# Shaping a nanobody against a GTP-binding protein

The surface that this nanobody covered on its target, a GTP-binding protein, consisted of two helical stretches and an adjoining loop.

Target sequence: MKKCTILVTGSRSINSDADMLKIHDLLDSCSDQIISQGKLLDALIHGDAVGVDRICAEWCTPRSVIPKSFPIPQDYYDKYGKGAGVRRNQDMLEHLLELRAKGQDVYGLAFWDGSSNGTRDMITRMKASGLAVQVHLLGKPKSKRLI

Starting nanobody: QVQLQESGGGLVQAGGSLRLSCAASERNYRIKFMGWFRQGPGKEREFAAAIYAYGRLTYYADSVKGRFTISRDNDKNTVYLQMNSLKPDDTAVYYCAARRGLGRDGLRNPNKYNYWGQGTQVTVSS

Computed backbone of the complex, before any changes:
Amino acid sequence: MKKCTILVTGSRSINSDADMLKIHDLLDSCSDQIISQGKLLDALIHGDAVGVDRICAEWCTPRSVIPKSFPIPQDYYDKYGKGAGVRRNQDMLEHLLELRAKGQDVYGLAFWDGSSNGTRDMITRMKASGLAVQVHLLGKPKSKRLI
Amino acid sequence: QVQLQESGGGLVQAGGSLRLSCAASERNYRIKFMGWFRQGPGKEREFAAAIYAYGRLTYYADSVKGRFTISRDNDKNTVYLQMNSLKPDDTAVYYCAARRGLGRDGLRNPNKYNYWGQGTQVTVSS
């Protein structure tokens, strides 16, 4: 059975109950598509930050999906300073690409408020690596300019 | 097909406590909410509590809030209703129910639940 792994990234501001249900619905849809193709969703990679990361990890808890957590290592703050989070994000991507090289199907999901720079950077990196990435805009204020 | 089996009902004095259990026959990722409804003598079936299967979201009817606690054990495919400070008005048949839809709008509506247990009698004497 072909194994699949999803990498999730997203804005820390996306943390409401309504956001959680929307994200879980999208993860359910992805999982259903993978299962319908005769594949196994094996793992979900996340950065363990407040918001999207923990919402997605929580989705894994009642399932056979492994939540692979990549919190920022403490020595990254000493080595990279303000770049510690960016280095951790690169580690997540490199792990996902290693799984692809071993024969897994791999996917990116981004849940973005439209403004957070960390999520924008991770979307750009995933696309530059040739990954299939779905981007979902959440928490954006609606602005109407009527004629 | 998911089958639901309730247990833990019985006779209890007012002020007492009971814990109801609802075991599901299989793990089913399409079940999004599990909950409890109750039907008192001569009354329509009414919502008591619900829990989201994959998170911390719990919902309660106003009449039981603060006295009842819904919880789950996903390893055992079981949902629990801890009922404290019981009153004679809590006397009812308690039904476990499971729902596939994610919409919160139908959470309190028994017609939106896909699977039902047979019910367990809870009787609270004065």
């Amino acid at each position: 059975m072909k194994k699949c792994t999803i990498l999730v990234t997203g804005s820390r501001s996306i943390n409401s109950d309504a956001d959680m249900l929307k994200i879980h619905d999208l993860l359910d849809s992805c999982s259903d598509q993978i299962i319908s193709q005769g594949k196994l969703l094996d793992a979900l990679i996340h950065g363990d930050a407040v918001g999207v990361d923990r919402i997605c990890a929580e989705w894994c808890t009642p399932r056979s999906v492994i939540p692979k957590s990549f919190p920022i290592p403490q020595d990254y703050y000493d080595k990279y300073g303000k770049g510690a989070g960016v280095r951790r994000n690169q580690d997540m991507l490199e792990h996902l690409l290693e799984l692809r090289a071993k024969g897994q199907d791999v996917y990116g999901l981004a849940f973005w408020d439209g403004s957070s720079n960390g999520t924008r950077d991770m979307i750009t990196r995933m696309k530059a690596s040739g990954l299939a990435v779905q981007v979902h805009l959440l928490g954006k204020p609606k602005s109407k300019r009527l004629i | 097909q998911v089958q639901l089996q309730e247990s833990g009902g019985g006779l209890v004095q007012a002020g007492g406590s009971l814990r109801l259990s609802c075991a599901a026959s299989e793990r089913n990722y399409r079940i999004k909410f599990m909950g409890w409804f109750r039907q008192g003598p001569g009354k329509e079936r009414e919502f008591a509590a619900a829990i989201y299967a994959y998170g911390r979201l719990t919902y309660y009817a106003d009449s039981v809030k603060g006295r009842f606690t819904i919880s789950r054990d996903n390893d055992k495919n079981t949902v629990y209703l801890q009922m404290n400070s019981l009153k004679p008005d809590d006397t009812a048949v308690y039904y476990c129910a499971a729902r596939r839809g994610l919409g919160r709008d139908g959470l309190r509506n028994p017609n939106k639940y896909n699977y039902w247990g047979q019910g367990t009698q809870v009787t609270v004497s004065s």

With each chain numbered sequentially, the target's first helix offered D17, M20, L21, H24, D25 and D28, the second E58 and W59, and the loop P62 and R63. Every structure and binding verdict here came from computer prediction, and none was measured. The starting nanobody had no reliable modelled position on the target, and every change was made to the nanobody.

## Design 1: Y52->N/L57->Y

The Y52->N/L57->Y variant was predicted to be a worse binder than the start. Both changes lay in CDR2, the second binding loop. Neither molecule docked convincingly, so contacts offered no explanation.

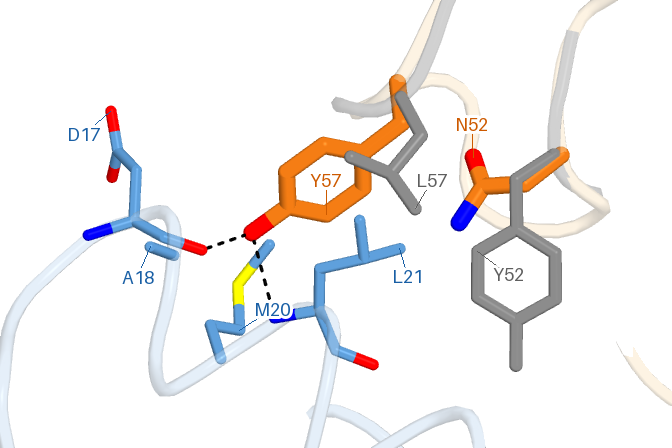
Y52->N/L57->Y near target D17, M20 and L21, with the old binder laid onto the new pose, old side chains gray, new ones orange and target residues blue. Here and below, any dashes link polar atoms that lie close in one sampled model; the text follows the consensus of the predictions, so the two can differ.

## Design 2: R27->Y/R56->L

The modelled interaction of the R27->Y/R56->L variant lost strength against the start. Removing these arginines from CDR1 and CDR2 left the placement uncertain, and the start remained the best design so far.

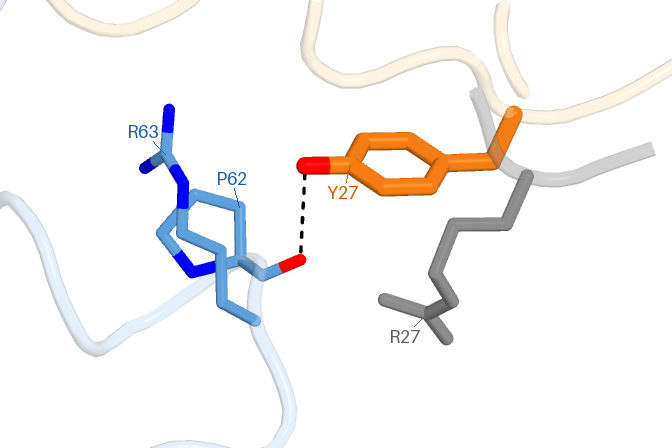
R27->Y beside target P62 and R63.

## Design 3: Y29->L/L57->P

With Y29->L/L57->P installed, the nanobody was predicted to be a superior binder. A credible complex emerged, with CDR1's L29 against target P62 and R63 and CDR2's P57 against target D17. Proline may have stiffened its loop, though either change could have been responsible. Both were kept.

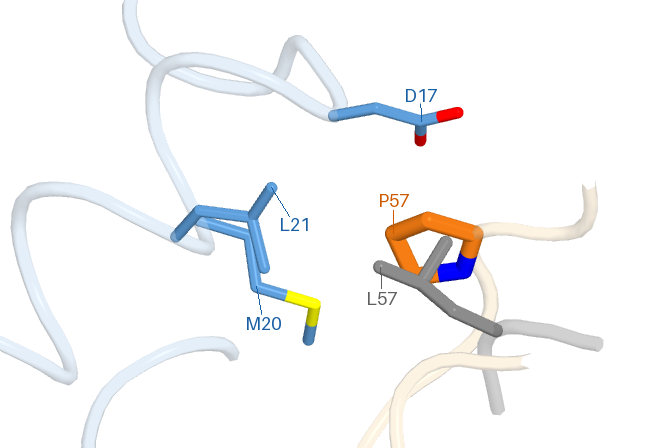
L57->P beside target D17, M20 and L21.

## Design 4: L29->I/R56->W

Through L29->I/R56->W, predicted affinity fell sharply, and the defined binding position vanished. R56 had formed a salt bridge with target D17, hydrogen-bonded to the backbone of N15 and rested on M20. Tryptophan could not supply that charge pairing, although isoleucine's branching might also have fitted the target's loop poorly.

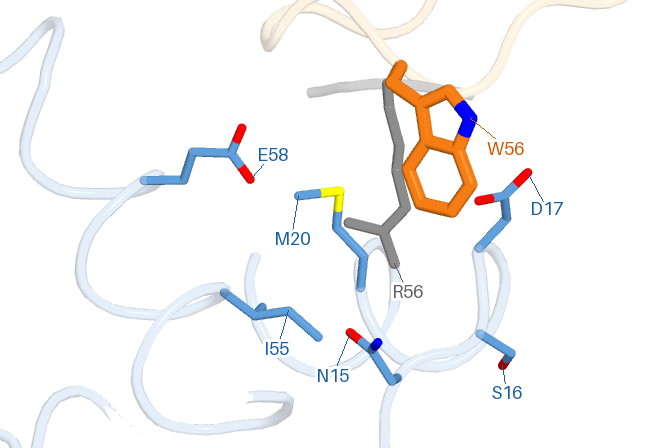
R56->W, laid onto the earlier pose, near target N15, D17, M20 and E58.

## Design 5: Y59->E

The Y59->E variant, modelled with the target, seemed about as good a binder as the best design so far. This CDR2 tyrosine had only grazed target L21, and glutamate made no lasting contact, suggesting a peripheral position. Tyrosine stayed.

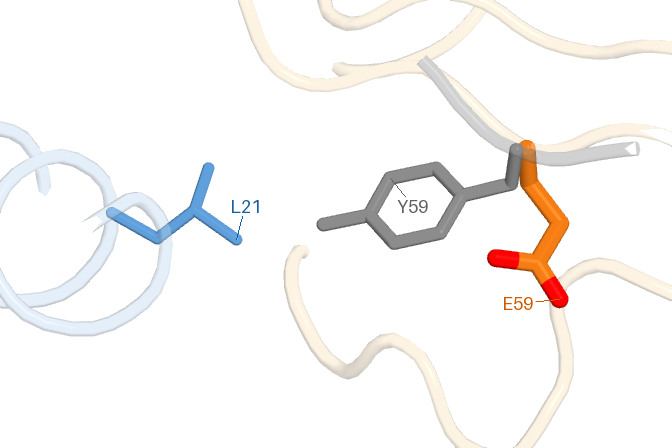
Y59->E near target L21.

## Design 6: K32->L/F33->M

The K32->L/F33->M variant was predicted to be a far worse binder, with no dependable placement. In CDR1, K32 had paired with target D28, despite the like charge of target R63 nearby, and F33 had covered target L21. Losing the salt bridge, the aromatic ring or both probably mattered.

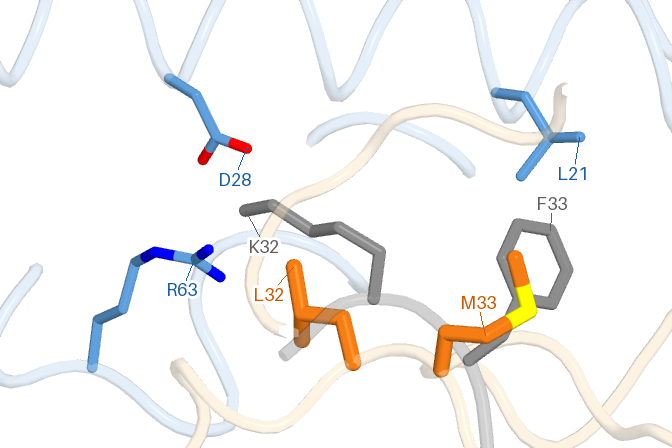
K32->L/F33->M, laid onto the earlier pose, near target L21, D28 and R63.

## Design 7: L102->I

The computed interaction of the L102->I variant gained strength, and the change was kept. In CDR3, leucine had touched target L21 and D25, whereas isoleucine touched H24 and D25. Since the two side chains match in size and are both hydrophobic, the benefit probably came from shape.

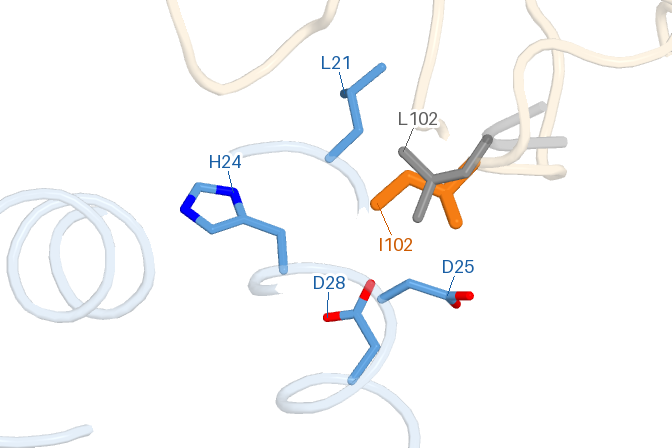
L102->I beside target L21, H24, D25 and D28.

## Design 8: G103->S/R104->E

With G103->S/R104->E installed, the nanobody was expected to be a superior binder, and both changes carried forward. Position 103 still made no stable contact, and position 104 still leaned on target L21. The new contacts came from CDR2, where Y54 settled against target H24 and E58 and hydrogen-bonded to the backbone of W59. The CDR3 changes may therefore have acted indirectly, by adjusting how the nanobody sat.

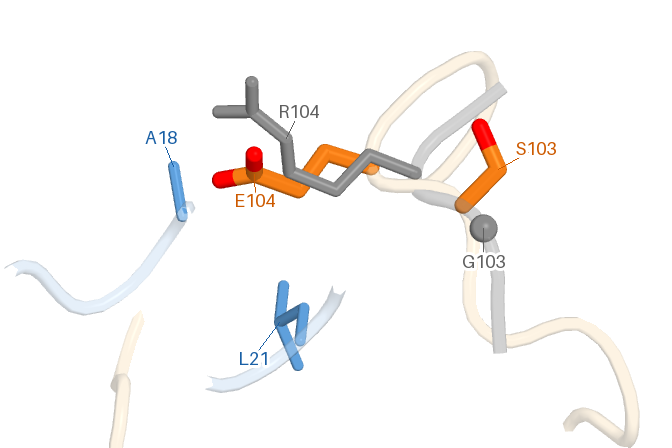
G103->S/R104->E near target A18 and L21.

## Design 9: F33->W/G101->R

Through F33->W/G101->R, predicted affinity rose, and this became the best design so far. W33 lay on target L21 as phenylalanine had, perhaps covering it more fully. Position 101 in CDR3 had no persistent target contact before or after, though arginine might have complemented the acidic surface from a distance. Their contributions could not be separated.

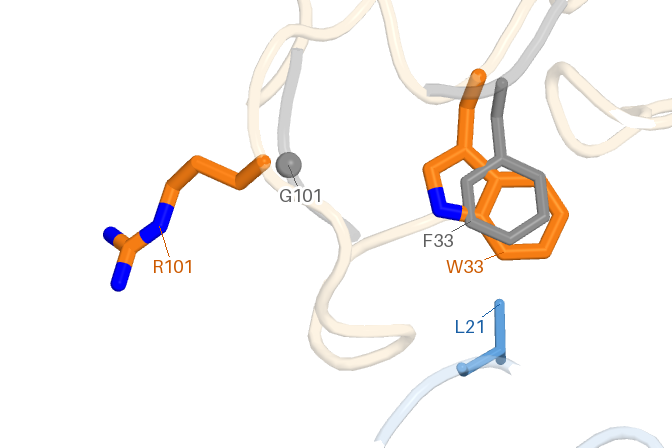
F33->W/G101->R near target L21.

## Design 10: L29->E/Y54->W

The modelled L29->E/Y54->W variant seemed a weaker binder and was set aside. E29 still touched target P62 and R63, but formed no salt bridge. W54 kept contact with target H24, E58 and P62, yet lost tyrosine's packing on W59 and its hydrogen bonds to the W59 backbone and R63. A new hydrogen bond to the E58 backbone, and added packing of the nanobody's R56 on target D17, apparently did not compensate.

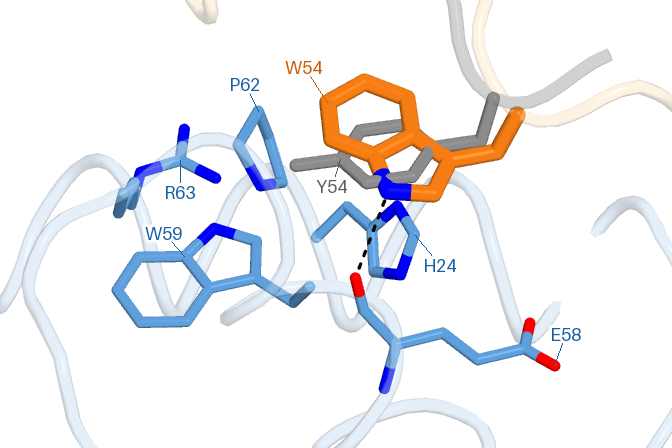
Y54->W among target H24, E58, W59, P62 and R63.

## Design 11: R27->V/L29->G

The R27->V/L29->G variant was predicted to be a worse binder than the best design so far. R27 had rested on target P62, and L29 on P62 and R63. Their smaller replacements only brushed those residues, suggesting that CDR1 needed more reach to cover this loop.

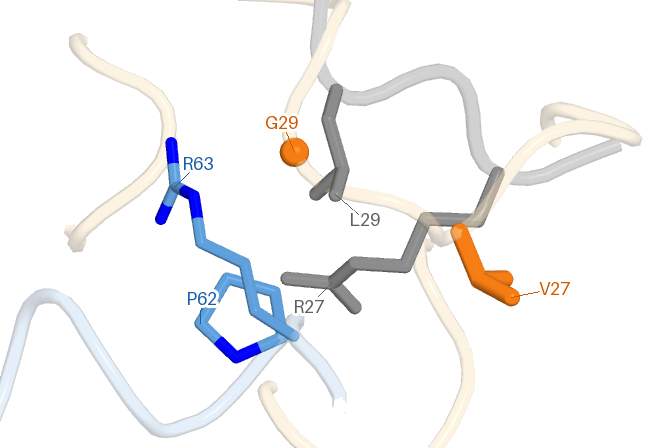
R27->V/L29->G beside target P62 and R63.

## Design 12: L29->Q/Y54->N

The modelled interaction of the L29->Q/Y54->N variant lost a great deal of strength. Q29 kept contact with target R63 but lost P62. N54 merely skimmed target H24, E58 and P62 and made neither of tyrosine's hydrogen bonds. A small polar group was probably no substitute for a broad ring, although both positions gave up packing.

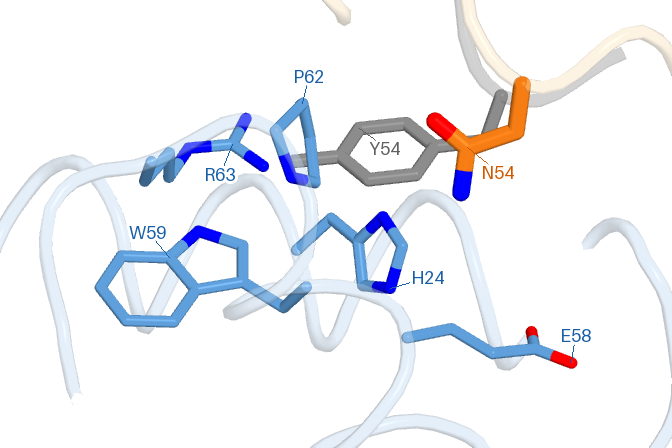
Y54->N among target H24, E58, W59, P62 and R63.

## Design 13: Y52->F/R56->T

With Y52->F/R56->T installed, the nanobody was predicted to be a greatly inferior binder and no longer docked reliably. Y52 had covered target M20 and L21 and hydrogen-bonded to H24, while R56 had bridged target D17 and E58 and rested on M20. Phenylalanine lacked the hydroxyl, and threonine both the charge and the length.

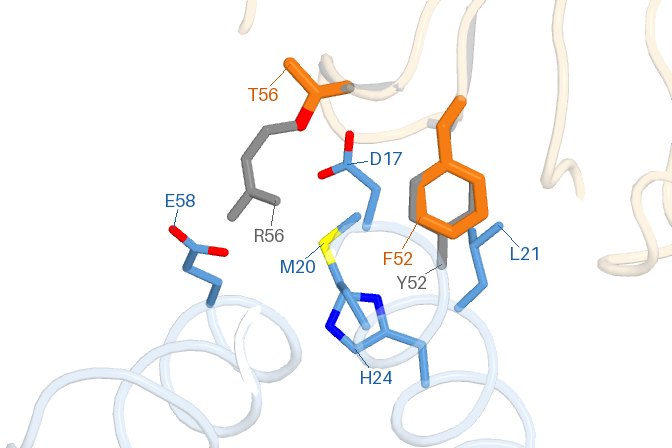
Y52->F/R56->T, laid onto the earlier pose, near target D17, M20, L21, H24 and E58.

## Design 14: Y52->H/R56->K

Through Y52->H/R56->K, computed affinity fell steeply, and the placement again became uncertain. Histidine offered a smaller, more polar ring to target M20 and L21. Lysine kept the positive charge but lacked arginine's broad, forked tip for engaging target D17 and E58 together. Even related side chains seemed insufficient, at least as a pair.

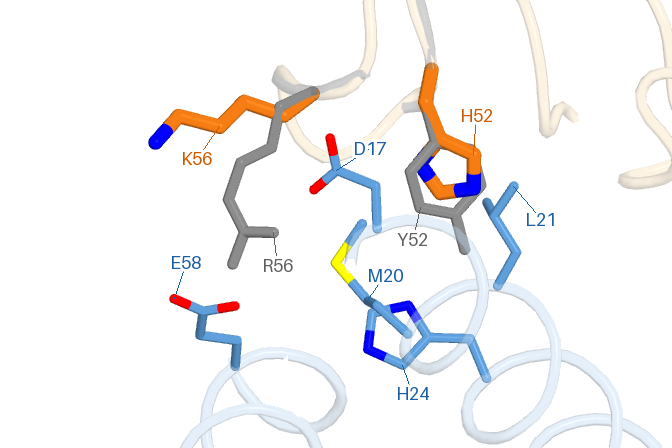
Y52->H/R56->K, laid onto the earlier pose, near target D17, M20, L21, H24 and E58.

## Design 15: L29->D/E104->L

The modelled L29->D/E104->L variant seemed a weaker binder than the best design so far. D29 hardly reached target P62 and R63, while L104 touched target L21 just as glutamate had. The lost packing at position 29 was the more visible explanation, and an acid near target R63 again yielded no salt bridge.

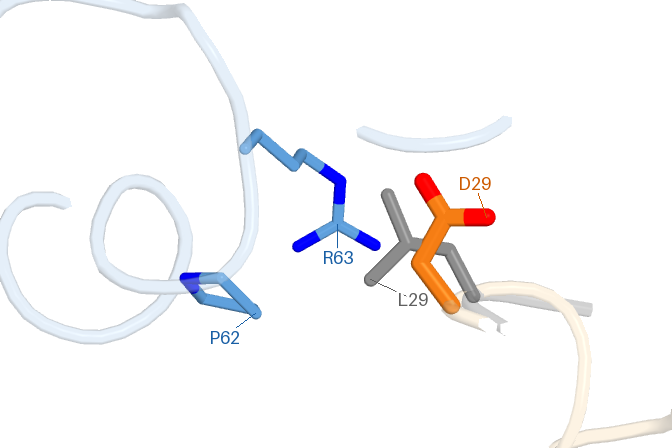
L29->D beside target P62 and R63.

## Design 16: L29->Y/P57->V

The L29->Y/P57->V variant was predicted to be a far worse binder. Y29 still lay against target P62 and R63, while V57 kept proline's contact with target D17 but lost L21. The nanobody's Y54 also lost its packing on target H24 and E58 and its hydrogen bond to the W59 backbone. Either a bulkier residue 29 or a looser CDR2 could have displaced it.

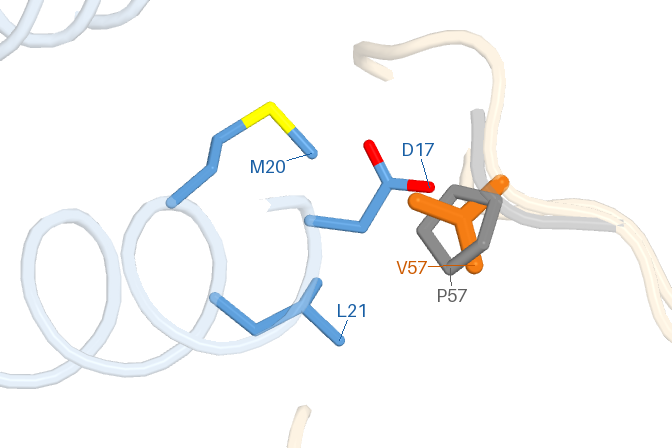
P57->V beside target D17, M20 and L21.

## What this target wanted

The best overall was design 9, carrying Y29->L/F33->W/L57->P/G101->R/L102->I/G103->S/R104->E. It had a confidently modelled interface and was predicted to bind far better than the start.

Final nanobody: QVQLQESGGGLVQAGGSLRLSCAASERNLRIKWMGWFRQGPGKEREFAAAIYAYGRPTYYADSVKGRFTISRDNDKNTVYLQMNSLKPDDTAVYYCAARRRISEDGLRNPNKYNYWGQGTQVTVSS

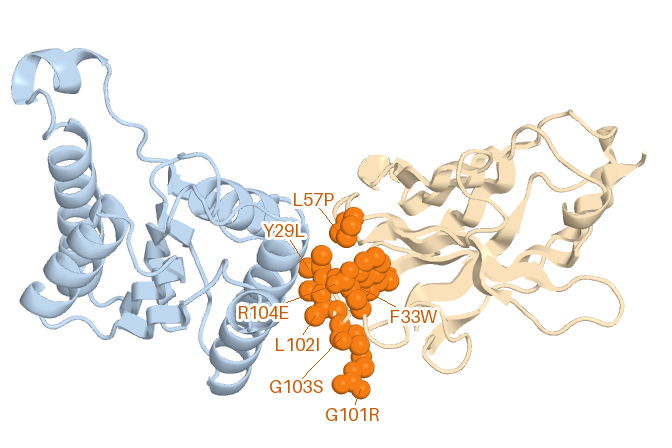
The whole final complex, with the target pale blue, the nanobody pale orange and side chains that differ from the start as orange spheres.

The predictions favored a hydrophobic cover over target M20, L21 and H24, built from the nanobody's W33, Y52, P57 and branched I102, with Y52 also hydrogen-bonding to H24. Positive side chains flanked it, K32 meeting target D28 and R56 spanning target D17 and E58. At the target's loop, the models favored a long side chain at 27, leucine at 29, and tyrosine at 54, whose ring packed broadly while the residue hydrogen-bonded to target W59 and R63. Position 59 of the nanobody tolerated glutamate, and the roles of R101, S103 and E104 remained unclear.

The predictions argued against shrinking the side chains facing target P62 and R63, placing acids at 29, or replacing K32, Y52, Y54, R56 or P57. Most of those changes came in pairs, so the evidence against any single one remained indirect.